# Tuning a helical minibinder against a DUF2867 protein

The starting design was a 66-residue minibinder that laid two helices against its target, a DUF2867 domain-containing protein from Gammaproteobacteria. Nothing was measured in the lab: all structures and effects on binding here are model predictions.

Target sequence: MPVATSVPVDSLLASYQASGAFTDCYTLTVPGAITLPVWIEAFYTSRLFKVERGLIGLLMGMPASDALARQLALGELLHFSAWQVSARRPQEIVLAVGRTRSWLSVQPLPSNPPATRLFFGSAVVPLQPSGKLGVGFQALTGFHRLYSRCLLASAAQRLTAITAG

Starting binder: GKKSFSEFLKEALDFFLKSYKKVLEFLEKNIDDDDEDGKELKKLYLFVYFYKFLHFLFIEFAFYSQ

This is the structural model for those sequences.
Amino acid sequence: MPVATSVPVDSLLASYQASGAFTDCYTLTVPGAITLPVWIEAFYTSRLFKVERGLIGLLMGMPASDALARQLALGELLHFSAWQVSARRPQEIVLAVGRTRSWLSVQPLPSNPPATRLFFGSAVVPLQPSGKLGVGFQALTGFHRLYSRCLLASAAQRLTAITAG
Amino acid sequence: GKKSFSEFLKEALDFFLKSYKKVLEFLEKNIDDDDEDGKELKKLYLFVYFYKFLHFLFIEFAFYSQ
């Protein structure tokens, strides 16, 4: 089961935290040497995300496909569904829509057999730099945490199909 | 001037109520629920739809209640 973790201090997500944005971060360790492109493809072709992107296509006219997700993963696209690539490094990527950011990262572990820590995190930037989160958010935060953990778990399950083929 | 939070919320609710019909029509036309796999897939679509509405509210409400 994916677990919450502190935002890694040297990550692209940490710069949002330092600027006052809401951030959270989830992790799961999986067997194998998983690269960032494989992780991006797994996330954006996972069962749960495919439902989400199908709804986006139906309701907002922003269609996506597994082929486009693969192109995003390989660094061949700067746009996917409603998202825009905001930044990318060899082991992490940030995608943006409106005030939200999605962050994906991989961390190889020095283990035998090989294993990888997978990360999924989010940021919500304020409309104004002085904006702060209100005290009435705990129920909404609870849904966000649940869905974020479900997305990470769904993506990790997808890895088995991608790496086996 | 900036739009009031209550005006924004009314517009958001109107959008999500209208789109609910489109989601139900999509599910009826495209998912056969004669078995448990179809029933579970319909539930997943409705869960994700409801979550996206709550997530939209989370984003917008985060900074208005300060």

The binder's first helix rested on target Leu55, Leu58 and Leu59, while its second supplied most of the interface. Along that second helix, Val48 and Lys52 faced the target helix bearing Val51 and Glu52. Binder Tyr51, Leu54 and Phe58 met a largely hydrophobic stretch from target Phe137 to Tyr147, and binder Ile59 and Phe63 reached the strands and loops around target Arg99 and Val124.

## Round 1: Y51F

With Y51F in place, the modelled binder appeared to match the parent sequence, meaning the best design so far. Removing the hydroxyl cost binder Tyr51 its hydrogen bond to target His144, but the ring still lay against Phe143 and Tyr147 and now reached Leu146. Aromatic packing may matter more here than the hydrogen bond. The mutation was not kept.

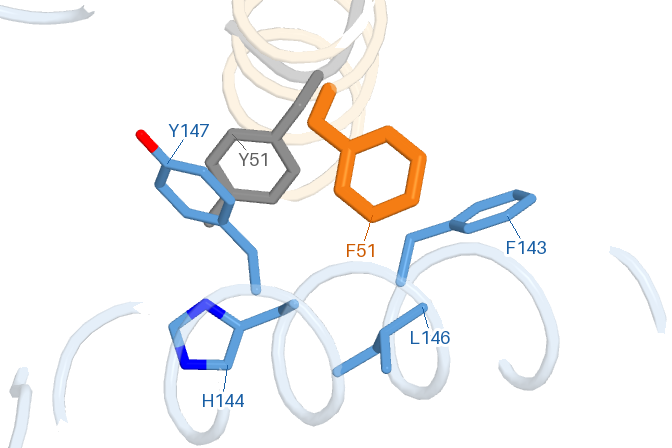
Y51F beside target Phe143, His144, Leu146 and Tyr147, with the old side chain gray, the new one orange and target residues blue. Dashes in these pictures mark polar contacts in a single prediction; the text goes by what most predictions agree on, which may be fewer bonds.

## Round 2: L44Y/I59L/F63W

Once L44Y/I59L/F63W was made, binding was expected to be poorer. In the parent sequence, Leu44 touched target Val51, while binder Ile59 and Phe63 sat against target Arg99 and Val124. The variant could not be placed reliably. Larger rings or altered branching may have spoiled the fit, but no single mutation can be blamed.

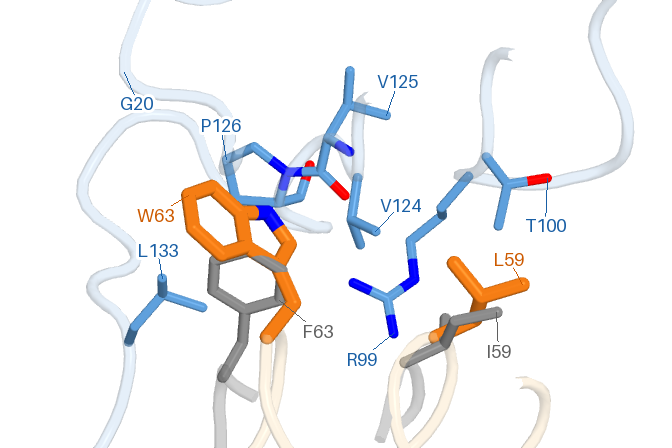
F63W and I59L, laid onto the earlier design's pose, near target Arg99, Thr100, Val124 and Pro126.

## Round 3: F63L

With F63L in place, predicted binding stayed level. Binder Phe63 had spread across target Arg99, Val124 to Pro126 and Gly131 to Leu133, whereas leucine reached only Arg99. Those extensive contacts apparently contributed less than their footprint suggested. The starting design remained the parent sequence.

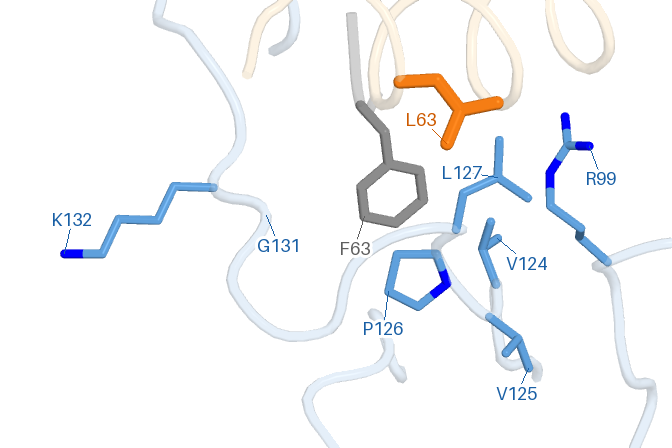
F63L near target Arg99, Val124, Val125, Pro126 and Lys132.

## Round 4: H55W

When H55W was introduced into the parent sequence, predicted binding was greatly improved. Binder His55 had only grazed target Thr100 and His144. Tryptophan settled against Phe22, Leu140 and His144, suggesting that its broad indole ring filled a mostly hydrophobic space that histidine left open. Nearby, binder Phe58 traded target Phe22 for Leu133. H55W was carried forward.

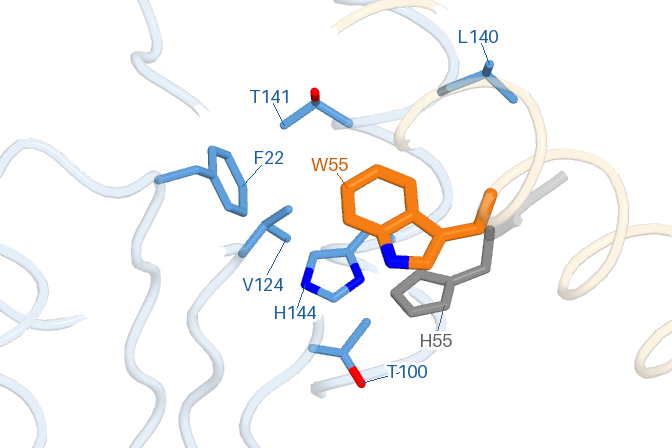
H55W among target Phe22, Thr100, Leu140 and His144.

## Round 5: L41V/L44V/V48W

For this binder, L41V/L44V/V48W was predicted to hinder binding severely. Binder Leu41 had brushed target Val51, binder Leu44 had leaned on Leu48 and Val51, and binder Val48 had nestled among Val51, Glu52, Leu55 and Tyr147. No dependable pose emerged. Tryptophan may have overfilled the valine's space, although shortening the leucines could also have hurt.

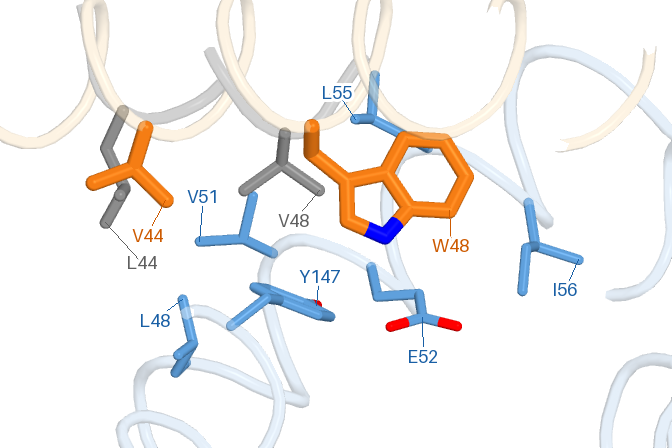
V48W and L44V near target Leu48, Val51, Glu52, Leu55 and Tyr147.

## Round 6: Y49V/K52N/A62I

With Y49V/K52N/A62I in place, the modelled binder appeared to fall far short of the parent sequence. Binder Tyr49 had covered target Leu55 and Leu59, binder Lys52 had formed a salt bridge with Glu52, and binder Ala62 had touched Leu127. The variant's position was uncertain, so lost coverage of the target helix and crowding at position 62 are only possible explanations.

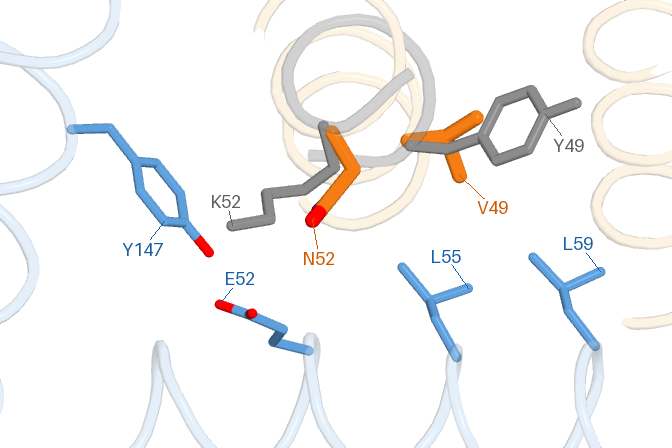
Y49V and K52N near target Glu52, Leu55 and Leu59.

## Round 7: Y51F/K52R/F58K

Once Y51F/K52R/F58K was made, binding was expected to be far poorer. No convincing complex was found. Y51F had been tolerated in the starting design, and arginine preserved the positive charge facing target Glu52. That makes F58K the likeliest, though unproven, cause: it put a charge where binder Phe58 had sat among the target's nonpolar Leu133, Phe137 and Leu140.

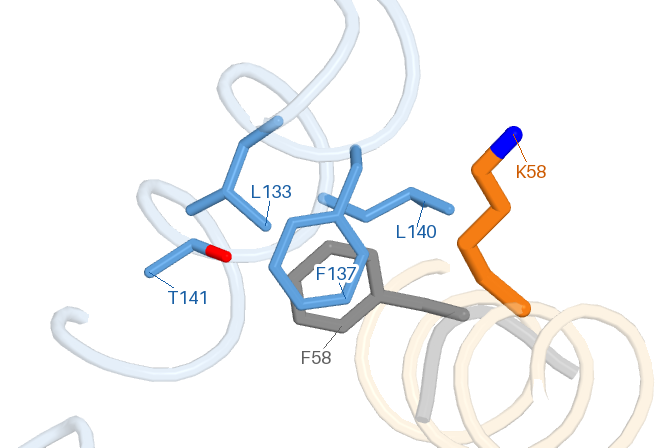
F58K beside target Leu133, Phe137, Leu140 and Thr141.

## Round 8: V48F/A62I/F63S

With V48F/A62I/F63S in place, predicted binding fell sharply. The new contacts could not be established. Binder Val48 had again been replaced by a bulky ring, which might clash around target Val51 and Leu55. However, binder Ala62 also grew beside target Leu127, and serine removed the ring that had met target Arg99 and Pro126, so the causes cannot be separated.

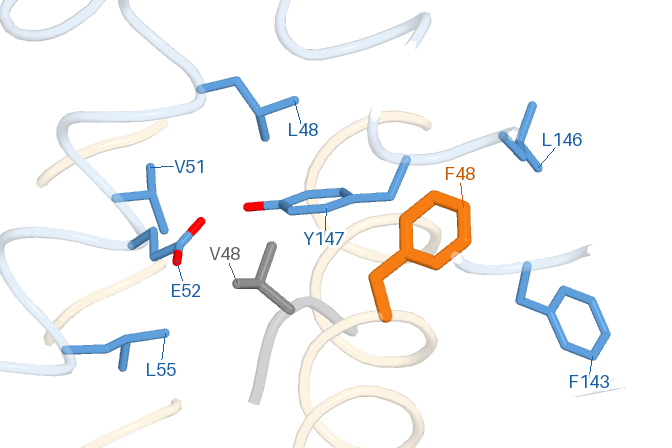
V48F among target Val51, Glu52, Leu55 and Tyr147.

## Round 9: I59Q

When I59Q was introduced into the parent sequence, predicted binding was greatly weakened. Binder Ile59 had rested against target Arg99 and Val124. Glutamine kept Val124 and made a hydrogen bond to Thr100, but lost Arg99. Binder Trp55 also lost touch with target Leu140. The new hydrogen bond probably could not repay the cost of burying a polar amide and loosening the nearby packing.

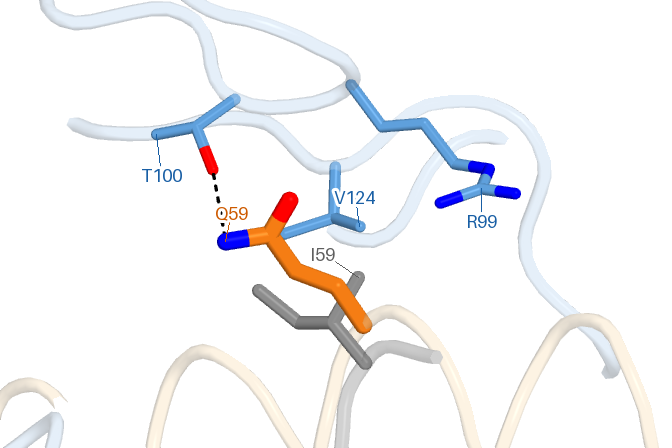
I59Q beside target Arg99, Thr100 and Val124.

## Round 10: F58Y

For this binder, F58Y was predicted to be neutral. Tyrosine met target Leu133, Phe137 and Leu140 just as phenylalanine had, so the added hydroxyl seemed to be accommodated without contributing anything. The parent sequence kept Phe58.

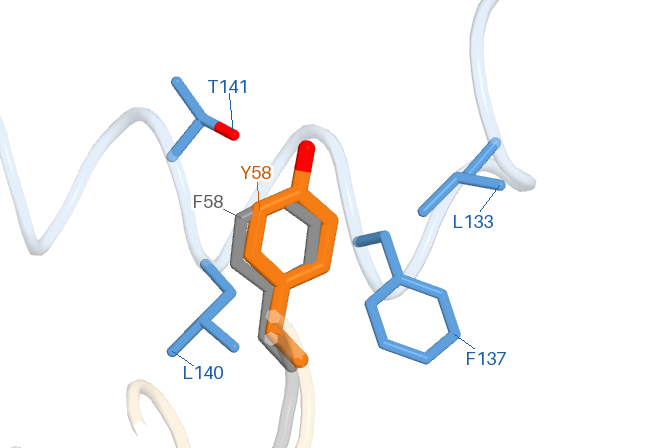
F58Y beside target Leu133, Phe137 and Leu140.

## Round 11: W55V

With W55V in place, the modelled binder appeared to underperform the parent sequence badly. Binder Trp55 had spanned target Phe22, Leu140 and His144, and without it no trustworthy pose was found. Valine is hydrophobic but presumably too short to reach across. Together with round 4, this suggests that the site rewards a large ring surface.

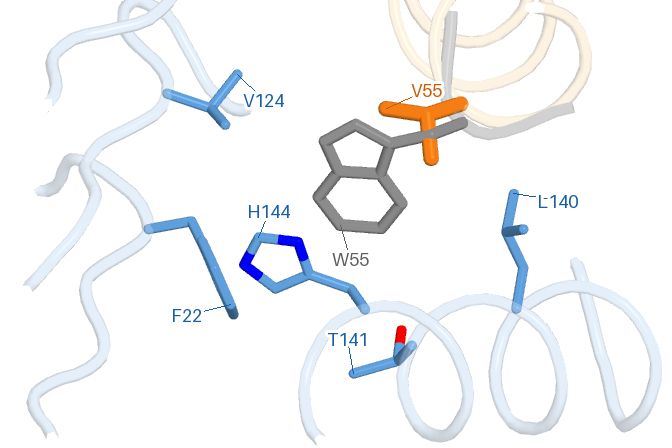
W55V among target Phe22, Val124, Leu140 and His144.

## Round 12: Y51F/F58L/A62I

Once Y51F/F58L/A62I was made, binding was expected to be much poorer. Binder Phe51 retained its packing but lacked the hydrogen bond to target His144. Binder Leu58 let go of target Leu133, and position 62 switched from target Leu127 to Leu133 and Phe137. These modest shifts do not readily explain so large a drop. A62I also featured in rounds 6 and 8, making it a suspect, though always with other mutations.

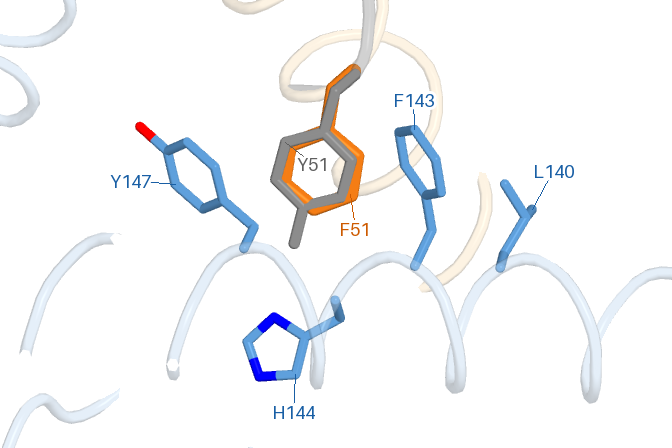
Y51F beside target Leu140, Phe143, His144 and Tyr147.

## Round 13: K52L/F58A/S65E

With K52L/F58A/S65E in place, predicted binding rose. Binder Leu52 gave up lysine's salt bridge to target Glu52 but still touched that residue and added Leu55 and Ile56. Binder Ala58 kept target Phe137 and Leu140 while losing Leu133, and binder Trp55 gained Phe137. Binder Glu65 only skimmed target Gly134, where serine had made no lasting contact.

Better hydrophobic coverage at position 52 or extra room for Trp55 could explain the gain, but neither was isolated. All three mutations joined H55W in the parent sequence.

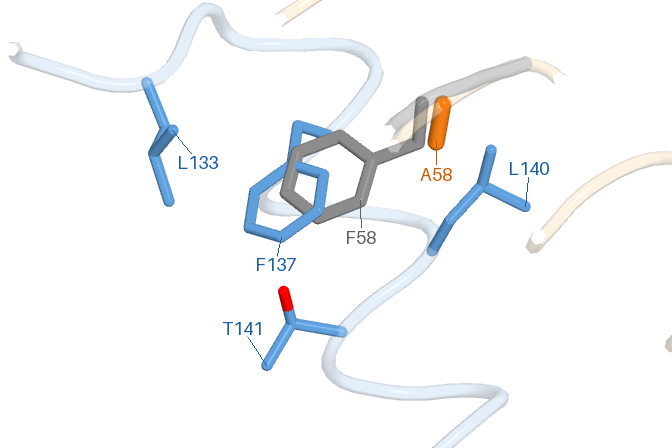
F58A beside target Leu133, Phe137, Leu140 and Thr141.

## Round 14: V48T

When V48T was introduced into the parent sequence, predicted binding was weakened. Threonine touched the same target residues as valine: Val51, Glu52, Leu55 and Tyr147. Because the two side chains are nearly the same shape, the likely cost was placing a hydroxyl where a methyl group had suited the largely nonpolar surroundings.

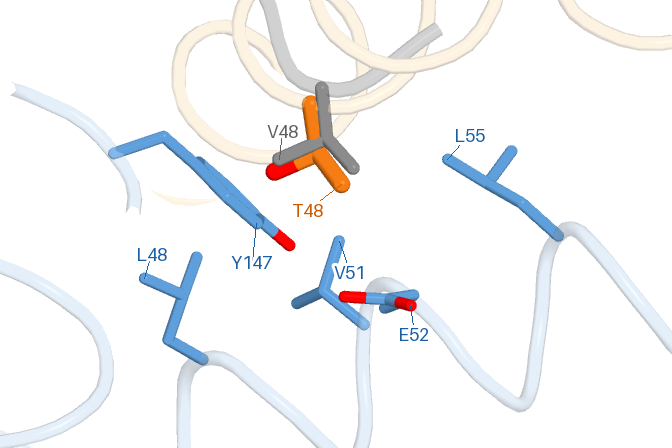
V48T among target Val51, Glu52, Leu55 and Tyr147.

## Round 15: F47Q

For this binder, F47Q made little difference to predicted binding. Binder Phe47 had touched target Phe143 and Tyr147, while glutamine found no regular partner. The ring's contacts had come and gone in earlier rounds, consistent with a peripheral role. The mutation was not adopted.

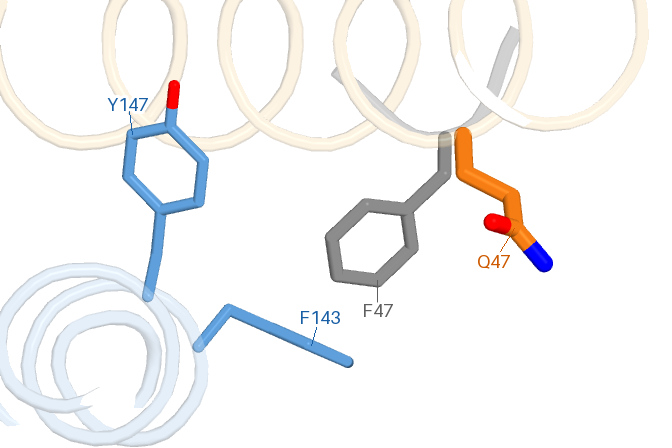
F47Q near target Phe143 and Tyr147.

## Round 16: L24E/A62E/F63K

With L24E/A62E/F63K in place, the modelled binder appeared to equal the parent sequence. Binder position 24 stayed off the interface. Binder Glu62 exchanged alanine's contact with target Phe137 for a salt bridge to Arg99, a hydrogen bond to the Leu127 backbone and packing along that loop. Binder Lys63 kept only Leu127 from phenylalanine's broad footprint. Gains and losses may have cancelled, and the parent sequence was unchanged.

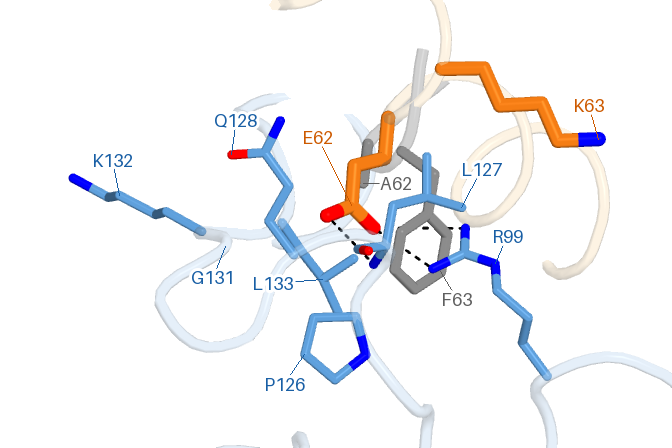
A62E and F63K near target Arg99, Pro126, Leu127 and Leu133.

## The best design and what the target wants

The best design came from round 13 and carried K52L/H55W/F58A/S65E. It was predicted to bind far better than the start, with a confidently modelled interface.

Final binder: GKKSFSEFLKEALDFFLKSYKKVLEFLEKNIDDDDEDGKELKKLYLFVYFYLFLWFLAIEFAFYEQ

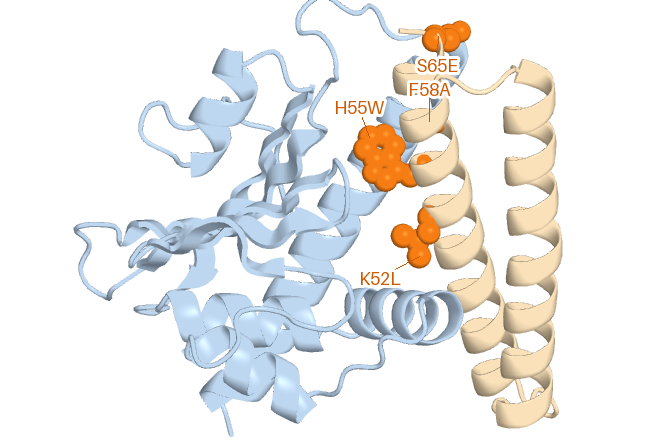
The final complex, with the target pale blue, the binder pale orange and the side chains changed from the start as orange spheres.

The predictions favor a hydrophobic helical face built around binder Trp55, which ended up against target Phe22, Val124, Phe137 and His144. Histidine and valine both did much worse there. On either side, they favor a compact nonpolar residue at binder position 48 and a hydrophobic one such as isoleucine at 59. Leu52 and Ala58 were favored as part of a set with Glu65, so neither the salt bridge to target Glu52 nor a ring at binder position 58 was essential.

An aromatic residue at binder position 51 suited target Phe143 and Tyr147, while binder positions 47 and 63 tolerated losing contacts. The predictions argue most directly against shrinking Trp55 or making positions 48 and 59 polar. Bulky rings at 48, lysine at 58 and isoleucine at 62 also look worth avoiding, although that evidence came only from combined mutations.